Biochemist: The target is a helix-turn-helix protein from Marinobacter, or possibly one domain of it.

Target sequence: MGSRLNSDRSSDEAKRRRKQAGMYLKNLRNHTGMTQKELAHKVGLEYYTFVSQIENGSGRVPVELYGNFAKAYEVDTQAFARFLIRLYDPALYTWLFYHSQEQSIEDQYLALIAKSE

Starting minibinder: MSEEEMFKDVDFEKLAKMSLEEAIDFIVENYPPENFEKFLIYALKQALKPGSSDKVSDMIIELYSEEGLEKLKKKAEEKAQ

Modelled complex:
């Protein structure tokens, strides 16, 4: 498989992962009972449409707001950040949280993105 | 019934060590389909607790993927027949 053919599929996979993250974030918000407007206010976003974009996968949580989002959802900030990095930036996740000496970092990355389909 | 009461006895670290197929079988055997989304949300919150292992997060990502959800639906339909 040539990397040239994978550029469009790589973009599609990134969008799929953002959509998956957005689905989890929407479910966390609904569990708290907050509207998108209430969440936007709590995390310091001026417009609730940014929350809508994050939840449908058109955008992603800005990294500087990970803590604010975690606090709003009442979840652990470090666990939340690690979870989002895994979805948004699987290469970075692999390098930061490499778990096996028997697999290369590249092999772990390829396995990670294959699971997210 | 609260999600805590429904899922309090689930050992998520043990579940996370199962294969995808084994985890799907566990969910289908123990819960009706209307509780699958509640289970996945509860499991996500367990993965977001302090000190939770990456294996729990890995399982949740795999289960709540397009492939995982499709397999859950298929297994539930097979048991309904």
């Amino acid at each position: 498989m040539g990397s040239r053919l994978n550029s469009d599929r790589s973009s599609d996979e990134a969008k799929r992962r953002r959509k998956q993250a957005g689905m989890y974030l929407k479910n966390l918000r609904n569990h708290t009972g907050m509207t998108q407007k209430e969440l936007a206010h709590k995390v310091g976003l001026e417009y609730y449409t940014f929350v809508s974009q994050i939840e449908n996968g058109s955008g992603r949580v800005p990294v500087e707001l990970y803590g604010n989002f975690a606090k709003a959802y009442e979840v652990d900030t470090q666990a939340f950040a690690r979870f989002l990095i895994r979805l948004y930036d699987p290469a970075l996740y692999t390098w930061l949280f490499y778990h096996s000496q028997e697999q290369s970092i590249e092999d772990q990355y390829l396995a990670l993105i294959a699971k997210s389909e | 019934m609260s999600e805590e009461e429904m899922f309090k006895d689930v050992d998520f670290e043990k579940l996370a060590k199962m294969s995808l197929e084994e985890a799907i079988d566990f969910i289908v055997e123990n819960y009706p389909p209307e509780n699958f989304e509640k289970f996945l949300i509860y499991a996500l919150k367990q993965a977001l607790k302090p000190g939770s292992s990456d294996k729990v997060s890995d399982m949740i990502i795999e289960l709540y993927s397009e492939e995982g959800l499709e397999k859950l639906k298929k297994k539930a339909e097979e048991k309904a027949q």

Structural biologist: Every structure and binding outcome here is a prediction from a modelled interface, not a measurement.

Biochemist: The first step is I41S. Ile41, in the binder's helix 4, packs against target Asn27. How does the mutation change affinity?

Structural biologist: It is predicted to raise it greatly, making this the running best. Ser41 hydrogen-bonds to target Asn27 through side chain and backbone, and touches His31. Binder Glu37 and Leu40 also reach Asn27, so a smaller residue may let the helix settle closer.

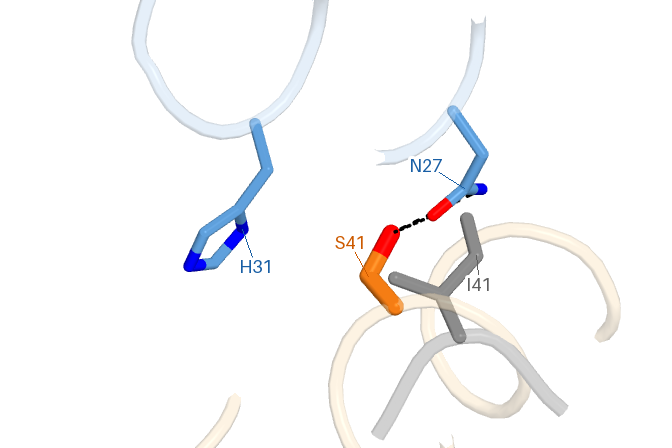
I41S beside target Asn27 and His31, with the old side chain gray, the new one orange and target residues blue. Each close-up shows one of several predicted models, with close polar atoms joined by dashes; the text counts only contacts that most of the models share.

Biochemist: Ser57, in the binder's helix 5, rests on target Phe83. Is S57W a stronger binder than the running best?

Structural biologist: No, it is predicted to be much weaker. Trp57 still touches target Phe83, but binder Leu44 and Ile61 lose hold of that ring. The bulky indole probably crowds them out.

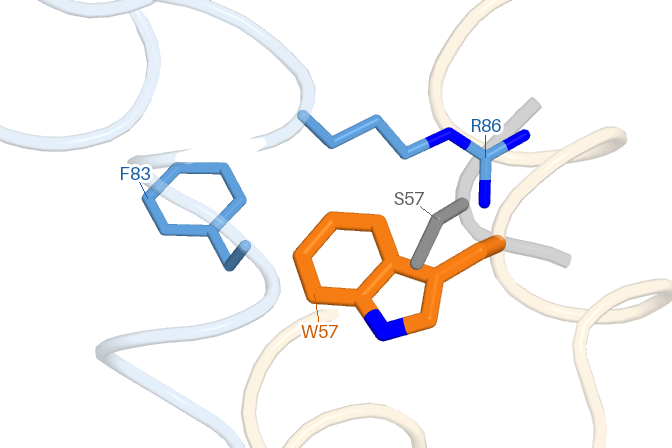
S57W with target Phe83 and Arg86.

Biochemist: In helix 4, Glu37 makes a backbone hydrogen bond to target Asn27, while Leu44 contacts target Tyr24, Asn27, Leu28 and Phe83. Is E37L/L44F predicted to be the better binder?

Structural biologist: No, far worse, with no reliable placement on the target. A rigid ring may not fit Leu44's space, though losing the glutamate could also matter.

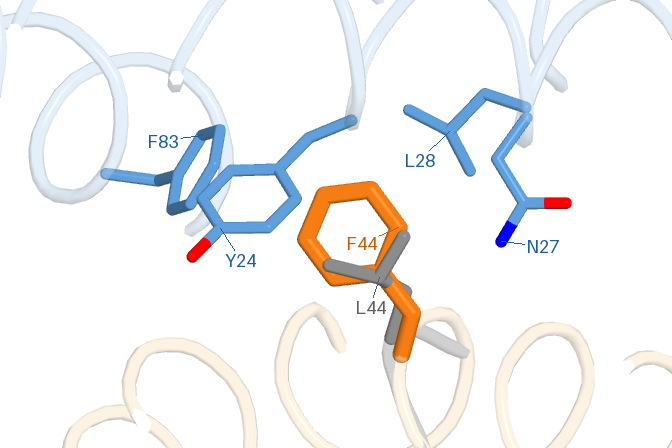
L44F with target Tyr24, Asn27, Leu28 and Phe83.

Biochemist: Ser41 contacts target Asn27 and His31, and Tyr64, in a binder loop, lies against target Tyr24. What does S41T/Y64F do to affinity?

Structural biologist: Predicted affinity rises sharply, and this becomes the running best. Thr41 keeps the His31 contact and the side-chain bond to Asn27. Phe64 stays on Tyr24 and adds backbone hydrogen bonds to it and target Gln20. An added methyl or a lost hydroxyl could improve the fit; neither mutation can take the credit alone.

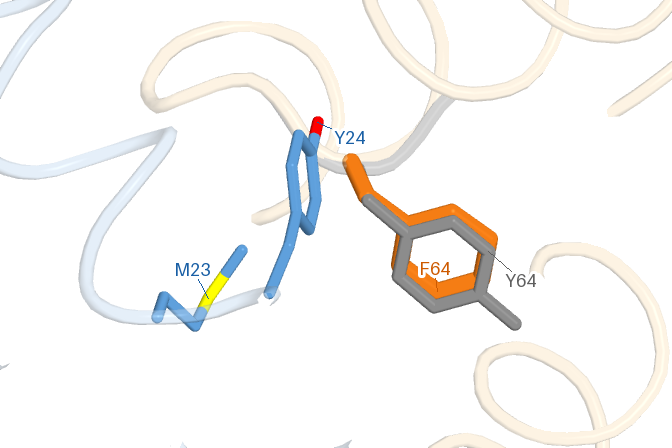
Y64F with target Met23 and Tyr24.

Biochemist: Leu48, in helix 4, sits among target Val75, Ala79, Phe80 and Phe83, its backbone bonded to Asp76's. Phe64 contacts target Gln20 and Tyr24. Does L48M/F64Y bind more strongly than the running best?

Structural biologist: No, much more weakly in the model. Met48 reaches target Leu28 but loses Ala79 and the Asp76 bond. Tyr64 gains target Met23 and a hydrogen bond to Asn27, while binder Leu40 and Thr41 lose their Asn27 contacts. The restored hydroxyl may compete for that asparagine, but the mutations aren't separated.

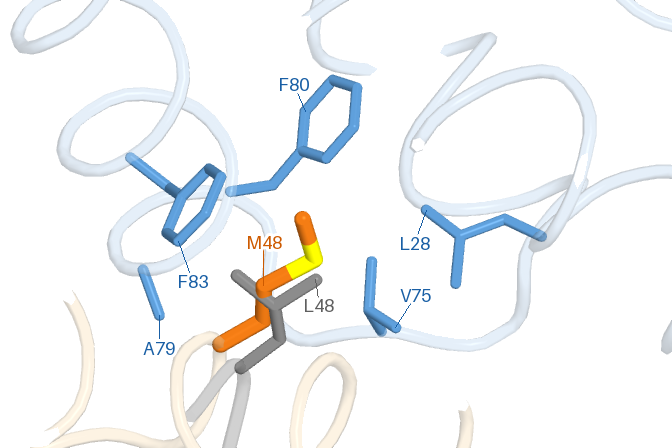
L48M with target Leu28, Val75, Ala79, Phe80 and Phe83.

Biochemist: Glu3, in helix 1, only grazes target His31, and Leu40, in helix 4, lies against target Tyr24 and Asn27. Is E3R/L40Y predicted to do better?

Structural biologist: No, far worse. Arg3 hydrogen-bonds to His31, but Tyr40 retains only Asn27, and binder Ile60 and Phe64 also come off target Tyr24. Disrupted packing around that ring plausibly outweighs the new bond.

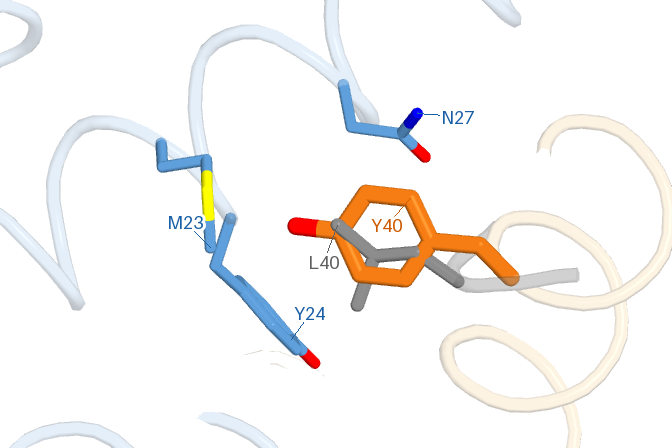
L40Y with target Met23, Tyr24 and Asn27.

Biochemist: How does E37Q/L48F change affinity? Glu37 has its backbone bond to target Asn27, and Leu48 occupies the pocket around target Phe80.

Structural biologist: The prediction is a steep drop. Phe48 keeps the pocket contacts and adds target Leu28, but Gln37 hardly reaches Asn27, and binder Leu40 and Thr41 lose their contacts with it. Either mutation might be easing helix 4 away.

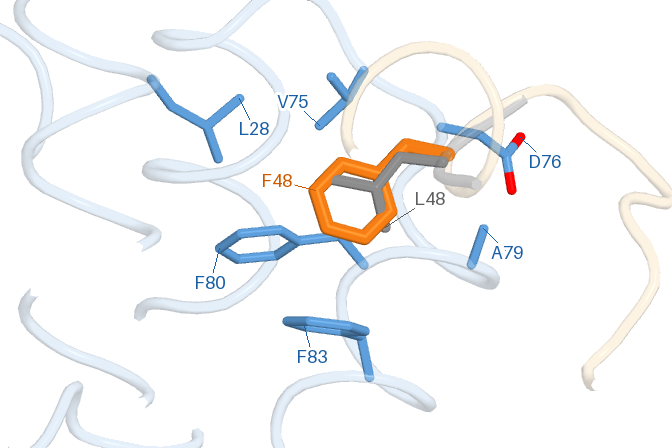
L48F with target Leu28, Val75, Asp76, Ala79, Phe80 and Phe83.

Biochemist: Ile61, in helix 5, packs against target Phe83, Arg86 and Leu87, with a backbone bond to Gln20. Is I61S stronger than the running best?

Structural biologist: No, it is predicted to be far weaker, and no dependable binding pose emerges. Small, polar serine presumably cannot cover that largely hydrophobic patch, which suggests Ile61 is an anchor.

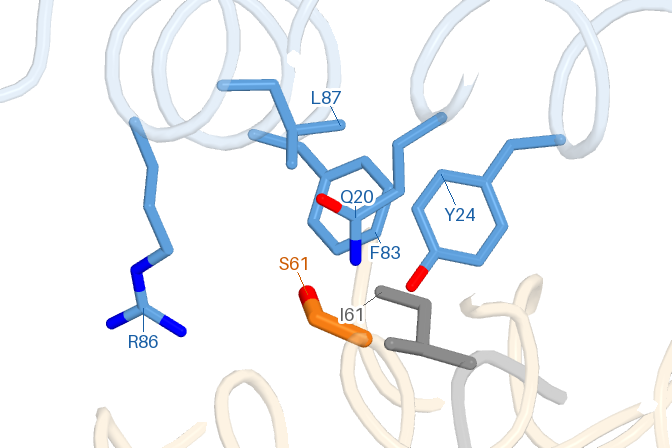
I61S with target Gln20, Tyr24, Phe83, Arg86 and Leu87.

Biochemist: Glu37 bonds to target Asn27, and Leu44 spans target Tyr24, Asn27, Leu28 and Phe83. Is E37R/L44I the better binder in the predictions?

Structural biologist: No, considerably worse. Arg37 hydrogen-bonds to Asn27, but binder Thr41 stops doing so, and Ile44 keeps only Tyr24 and Leu28. Branching nearer the backbone may leave isoleucine short of Phe83, though the charge reversal could contribute.

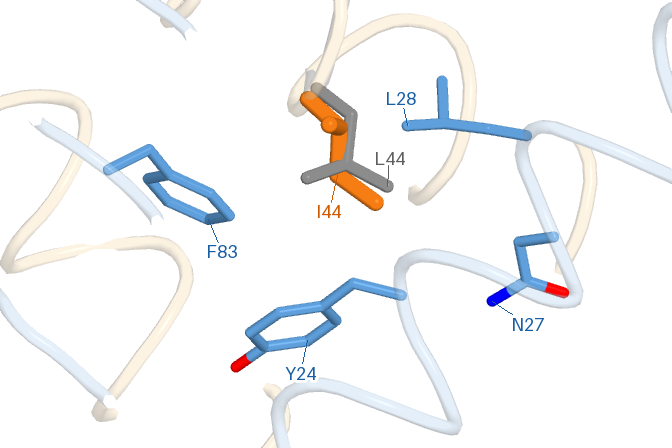
L44I with target Tyr24, Asn27, Leu28 and Phe83.

Biochemist: Asp54, in helix 5, forms a salt bridge with target Arg82 and a hydrogen bond with Tyr93. Glu66, in helix 6, just brushes target Arg16. How does D54E/E66N affect affinity?

Structural biologist: It is expected to lower it greatly. Glu54 keeps Tyr93 but loses the salt bridge, while Asn66 remains marginal. The extra methylene may misplace the carboxylate, although removing a charge near Arg16 could also cost something.

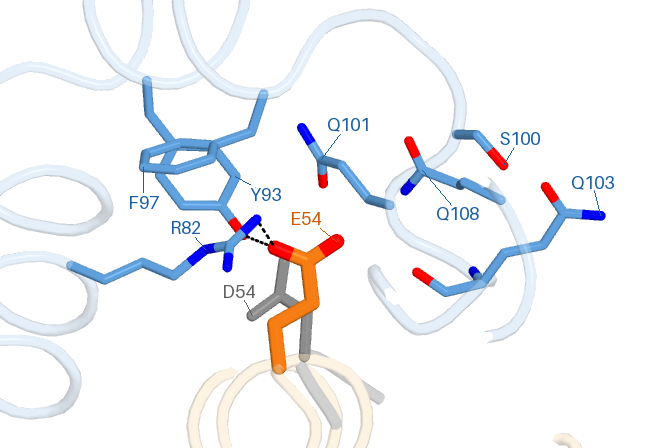
D54E with target Arg82, Tyr93 and nearby residues.

Biochemist: Leu40 rests on target Tyr24 and Asn27. Does L40K bind more tightly than the running best?

Structural biologist: No, the model has it much weaker. Lys40 holds only Tyr24. Binder Thr41 loses its hydrogen bond to Asn27, and binder Phe64 its bond to Tyr24. A flexible, charged chain seems a poor substitute for compact hydrophobic packing here.

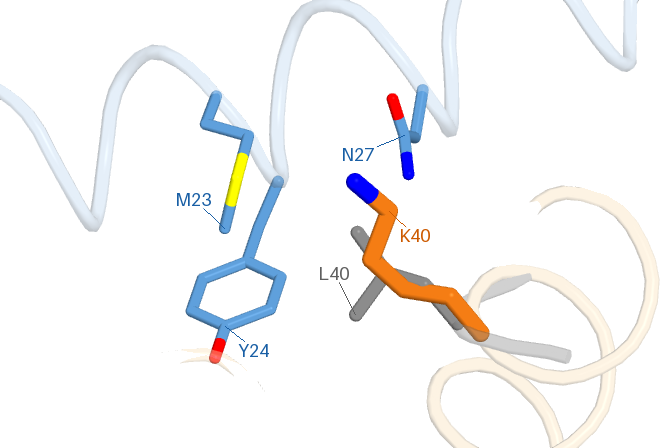
L40K with target Met23, Tyr24 and Asn27.

Biochemist: Glu37 contacts target Asn27 through its backbone. Is E37A predicted to be better?

Structural biologist: No, worse, though not drastically. Ala37 keeps that bond, so the contacts don't explain the loss. Glutamate may contribute through longer-range electrostatics.

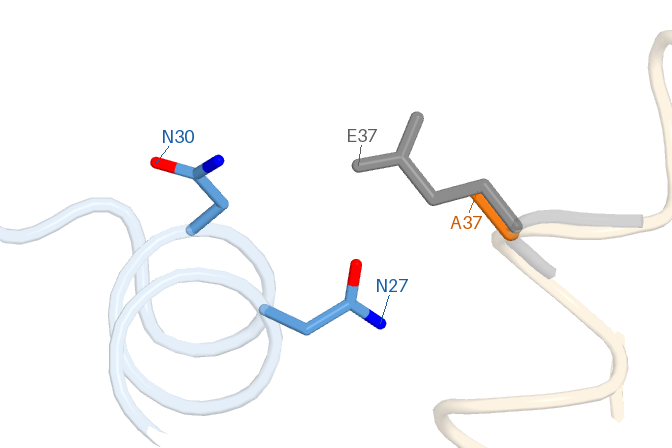
E37A with target Asn27 and Asn30.

Biochemist: Ile61 covers target Phe83, Arg86 and Leu87, Phe64 lies on target Tyr24, and both bond to Gln20. What happens to affinity with I61F/F64I?

Structural biologist: Predicted affinity falls a long way, and the binder shifts position. Phe61 loses Leu87, Ile64 only packs against Tyr24, and both Gln20 bonds go. Binder Leu40 and Thr41 lose contacts too. These sites apparently need particular shapes as well as hydrophobicity.

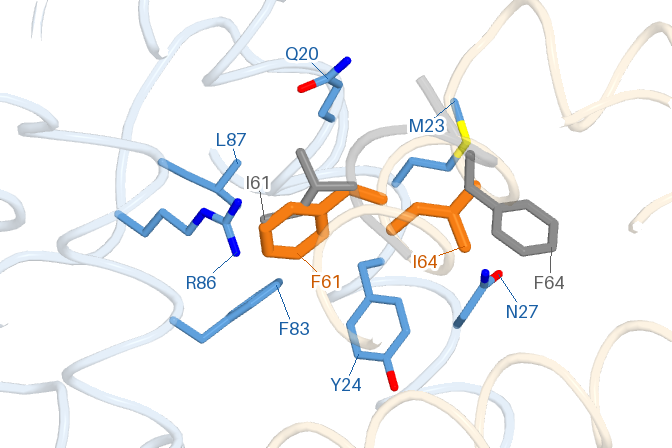
I61F/F64I with target Gln20, Tyr24, Phe83, Arg86 and Leu87.

Biochemist: Leu40 touches target Tyr24 and Asn27, and Leu48 fills the pocket by target Phe80. Is L40M/L48F stronger than the running best?

Structural biologist: No, it is predicted to be weaker, if not severely. Both new residues keep the same partners, so the contacts offer no explanation.

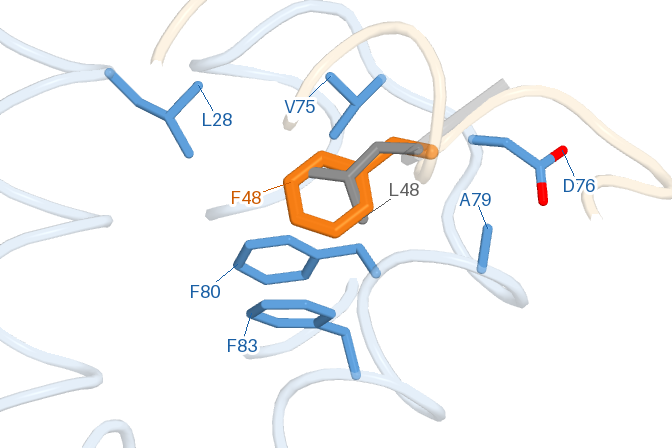
L48F with target Leu28, Val75, Asp76, Ala79, Phe80 and Phe83.

Biochemist: Thr41 bonds to target Asn27 and touches His31, while Leu44 sits between target Tyr24, Leu28 and Phe83. Is T41E/L44Q predicted to be the better binder?

Structural biologist: No, far worse, and the model cannot place it with confidence. Glutamine would put a polar amide into a hydrophobic site, and glutamate may be too long for position 41. Either could be responsible.

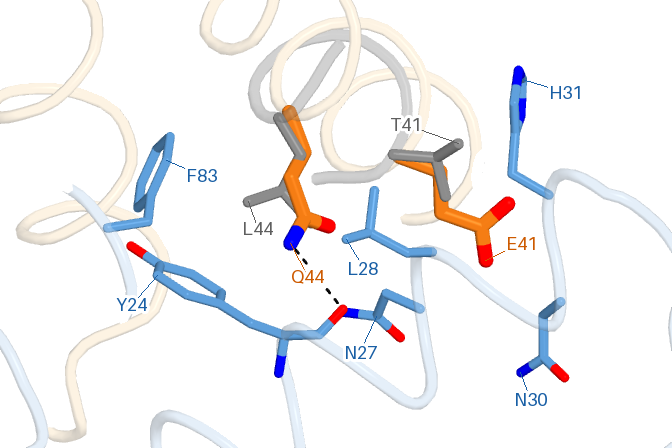
T41E/L44Q with target Tyr24, Asn27, Leu28, His31 and Phe83.

Biochemist: Glu37 bonds to target Asn27, and Phe64 to target Gln20 and Tyr24. How does E37Y/F64L change affinity?

Structural biologist: It is predicted to lower it greatly, leaving no trustworthy pose. Losing the aromatic ring against Tyr24 or losing the glutamate could account for that.

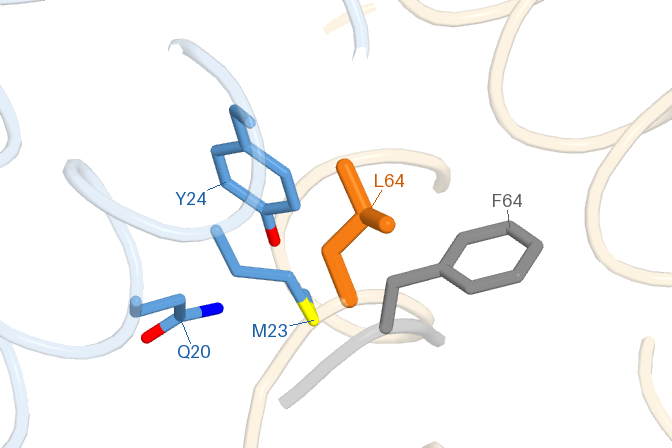
F64L laid onto the earlier design's pose, with target Gln20, Met23 and Tyr24.

Biochemist: Leu40 packs against target Tyr24 and Asn27, and Lys45, also in helix 4, against target Val75. Does L40F/K45E bind more strongly than the running best?

Structural biologist: No, much more weakly by prediction. Phe40 keeps its partners, while Glu45 leaves Val75 to hydrogen-bond with target His31. Binder Leu48 gains target Leu28 but loses Ala79 and Phe80, suggesting a shallower fit in its pocket.

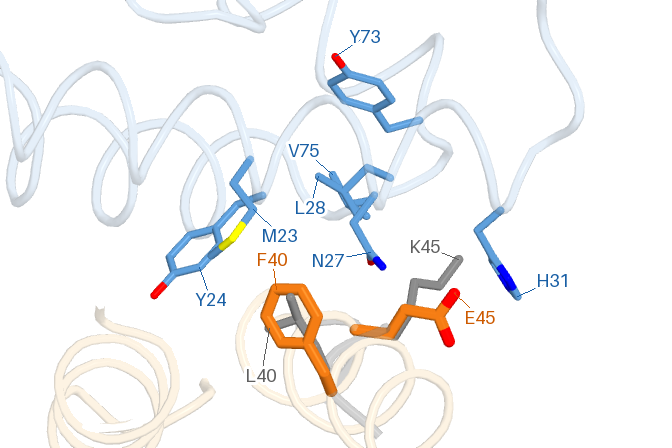
L40F/K45E with target Tyr24, Asn27, His31 and Val75.

Biochemist: Thr41 contacts target Asn27 and His31. Leu48 contacts target Val75, Ala79, Phe80 and Phe83, plus the Asp76 backbone. Is T41V/L48M predicted to be better?

Structural biologist: Yes, clearly better, and it becomes the running best. Val41 gives up the hydrogen bond but packs against Asn27 and His31. Met48 trades Ala79 for target Leu28 and this time keeps the Asp76 bond. So the polar bond at 41 appears dispensable, and the earlier loss with methionine may reflect the accompanying Tyr64. Neither mutation's share is isolated.

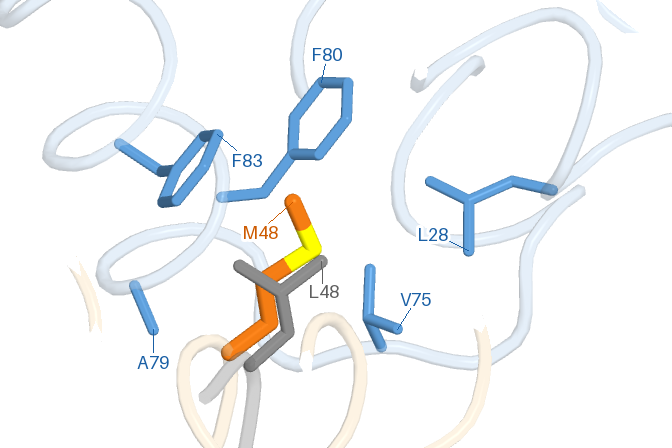
L48M with target Leu28, Val75, Ala79, Phe80 and Phe83.

Biochemist: Which design is best overall?

Structural biologist: That one, carrying I41V/L48M/Y64F relative to the start. It is predicted to bind far better than the starting design, with a confidently modelled interface.

Final sequence: MSEEEMFKDVDFEKLAKMSLEEAIDFIVENYPPENFEKFLVYALKQAMKPGSSDKVSDMIIELFSEEGLEKLKKKAEEKAQ

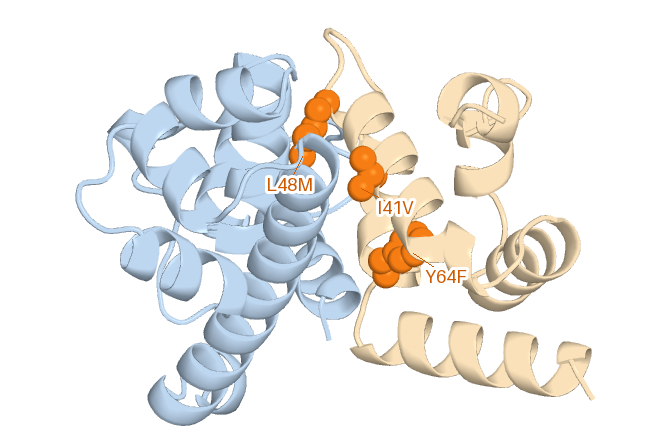
The final complex, with the target pale blue, the binder pale orange and side chains differing from the start as orange spheres.

Biochemist: What does this target want from a binder?

Structural biologist: The predictions favor closely fitted hydrophobic side chains around target Tyr24, Leu28, Phe80, Phe83 and Leu87. On the binder, that means leucine at 40 and 44, methionine or leucine at 48, isoleucine at 61 and phenylalanine at 64. Position 41, facing target Asn27 and His31, suits a compact residue such as valine or threonine, and the small serine at 57 leaves room around target Phe83.

At the edge, they favor binder Asp54 and Asp58 paired with target Arg82 and Arg86, and keeping binder Glu37. They disfavor tryptophan at 57, serine at 61 and lysine at 40. Aromatic rings at 40, 44, 48 or 61, and glutamine at 44, also fare poorly, though only in paired mutations. An extra hydrogen bond seems a poor trade when it disturbs the surrounding packing.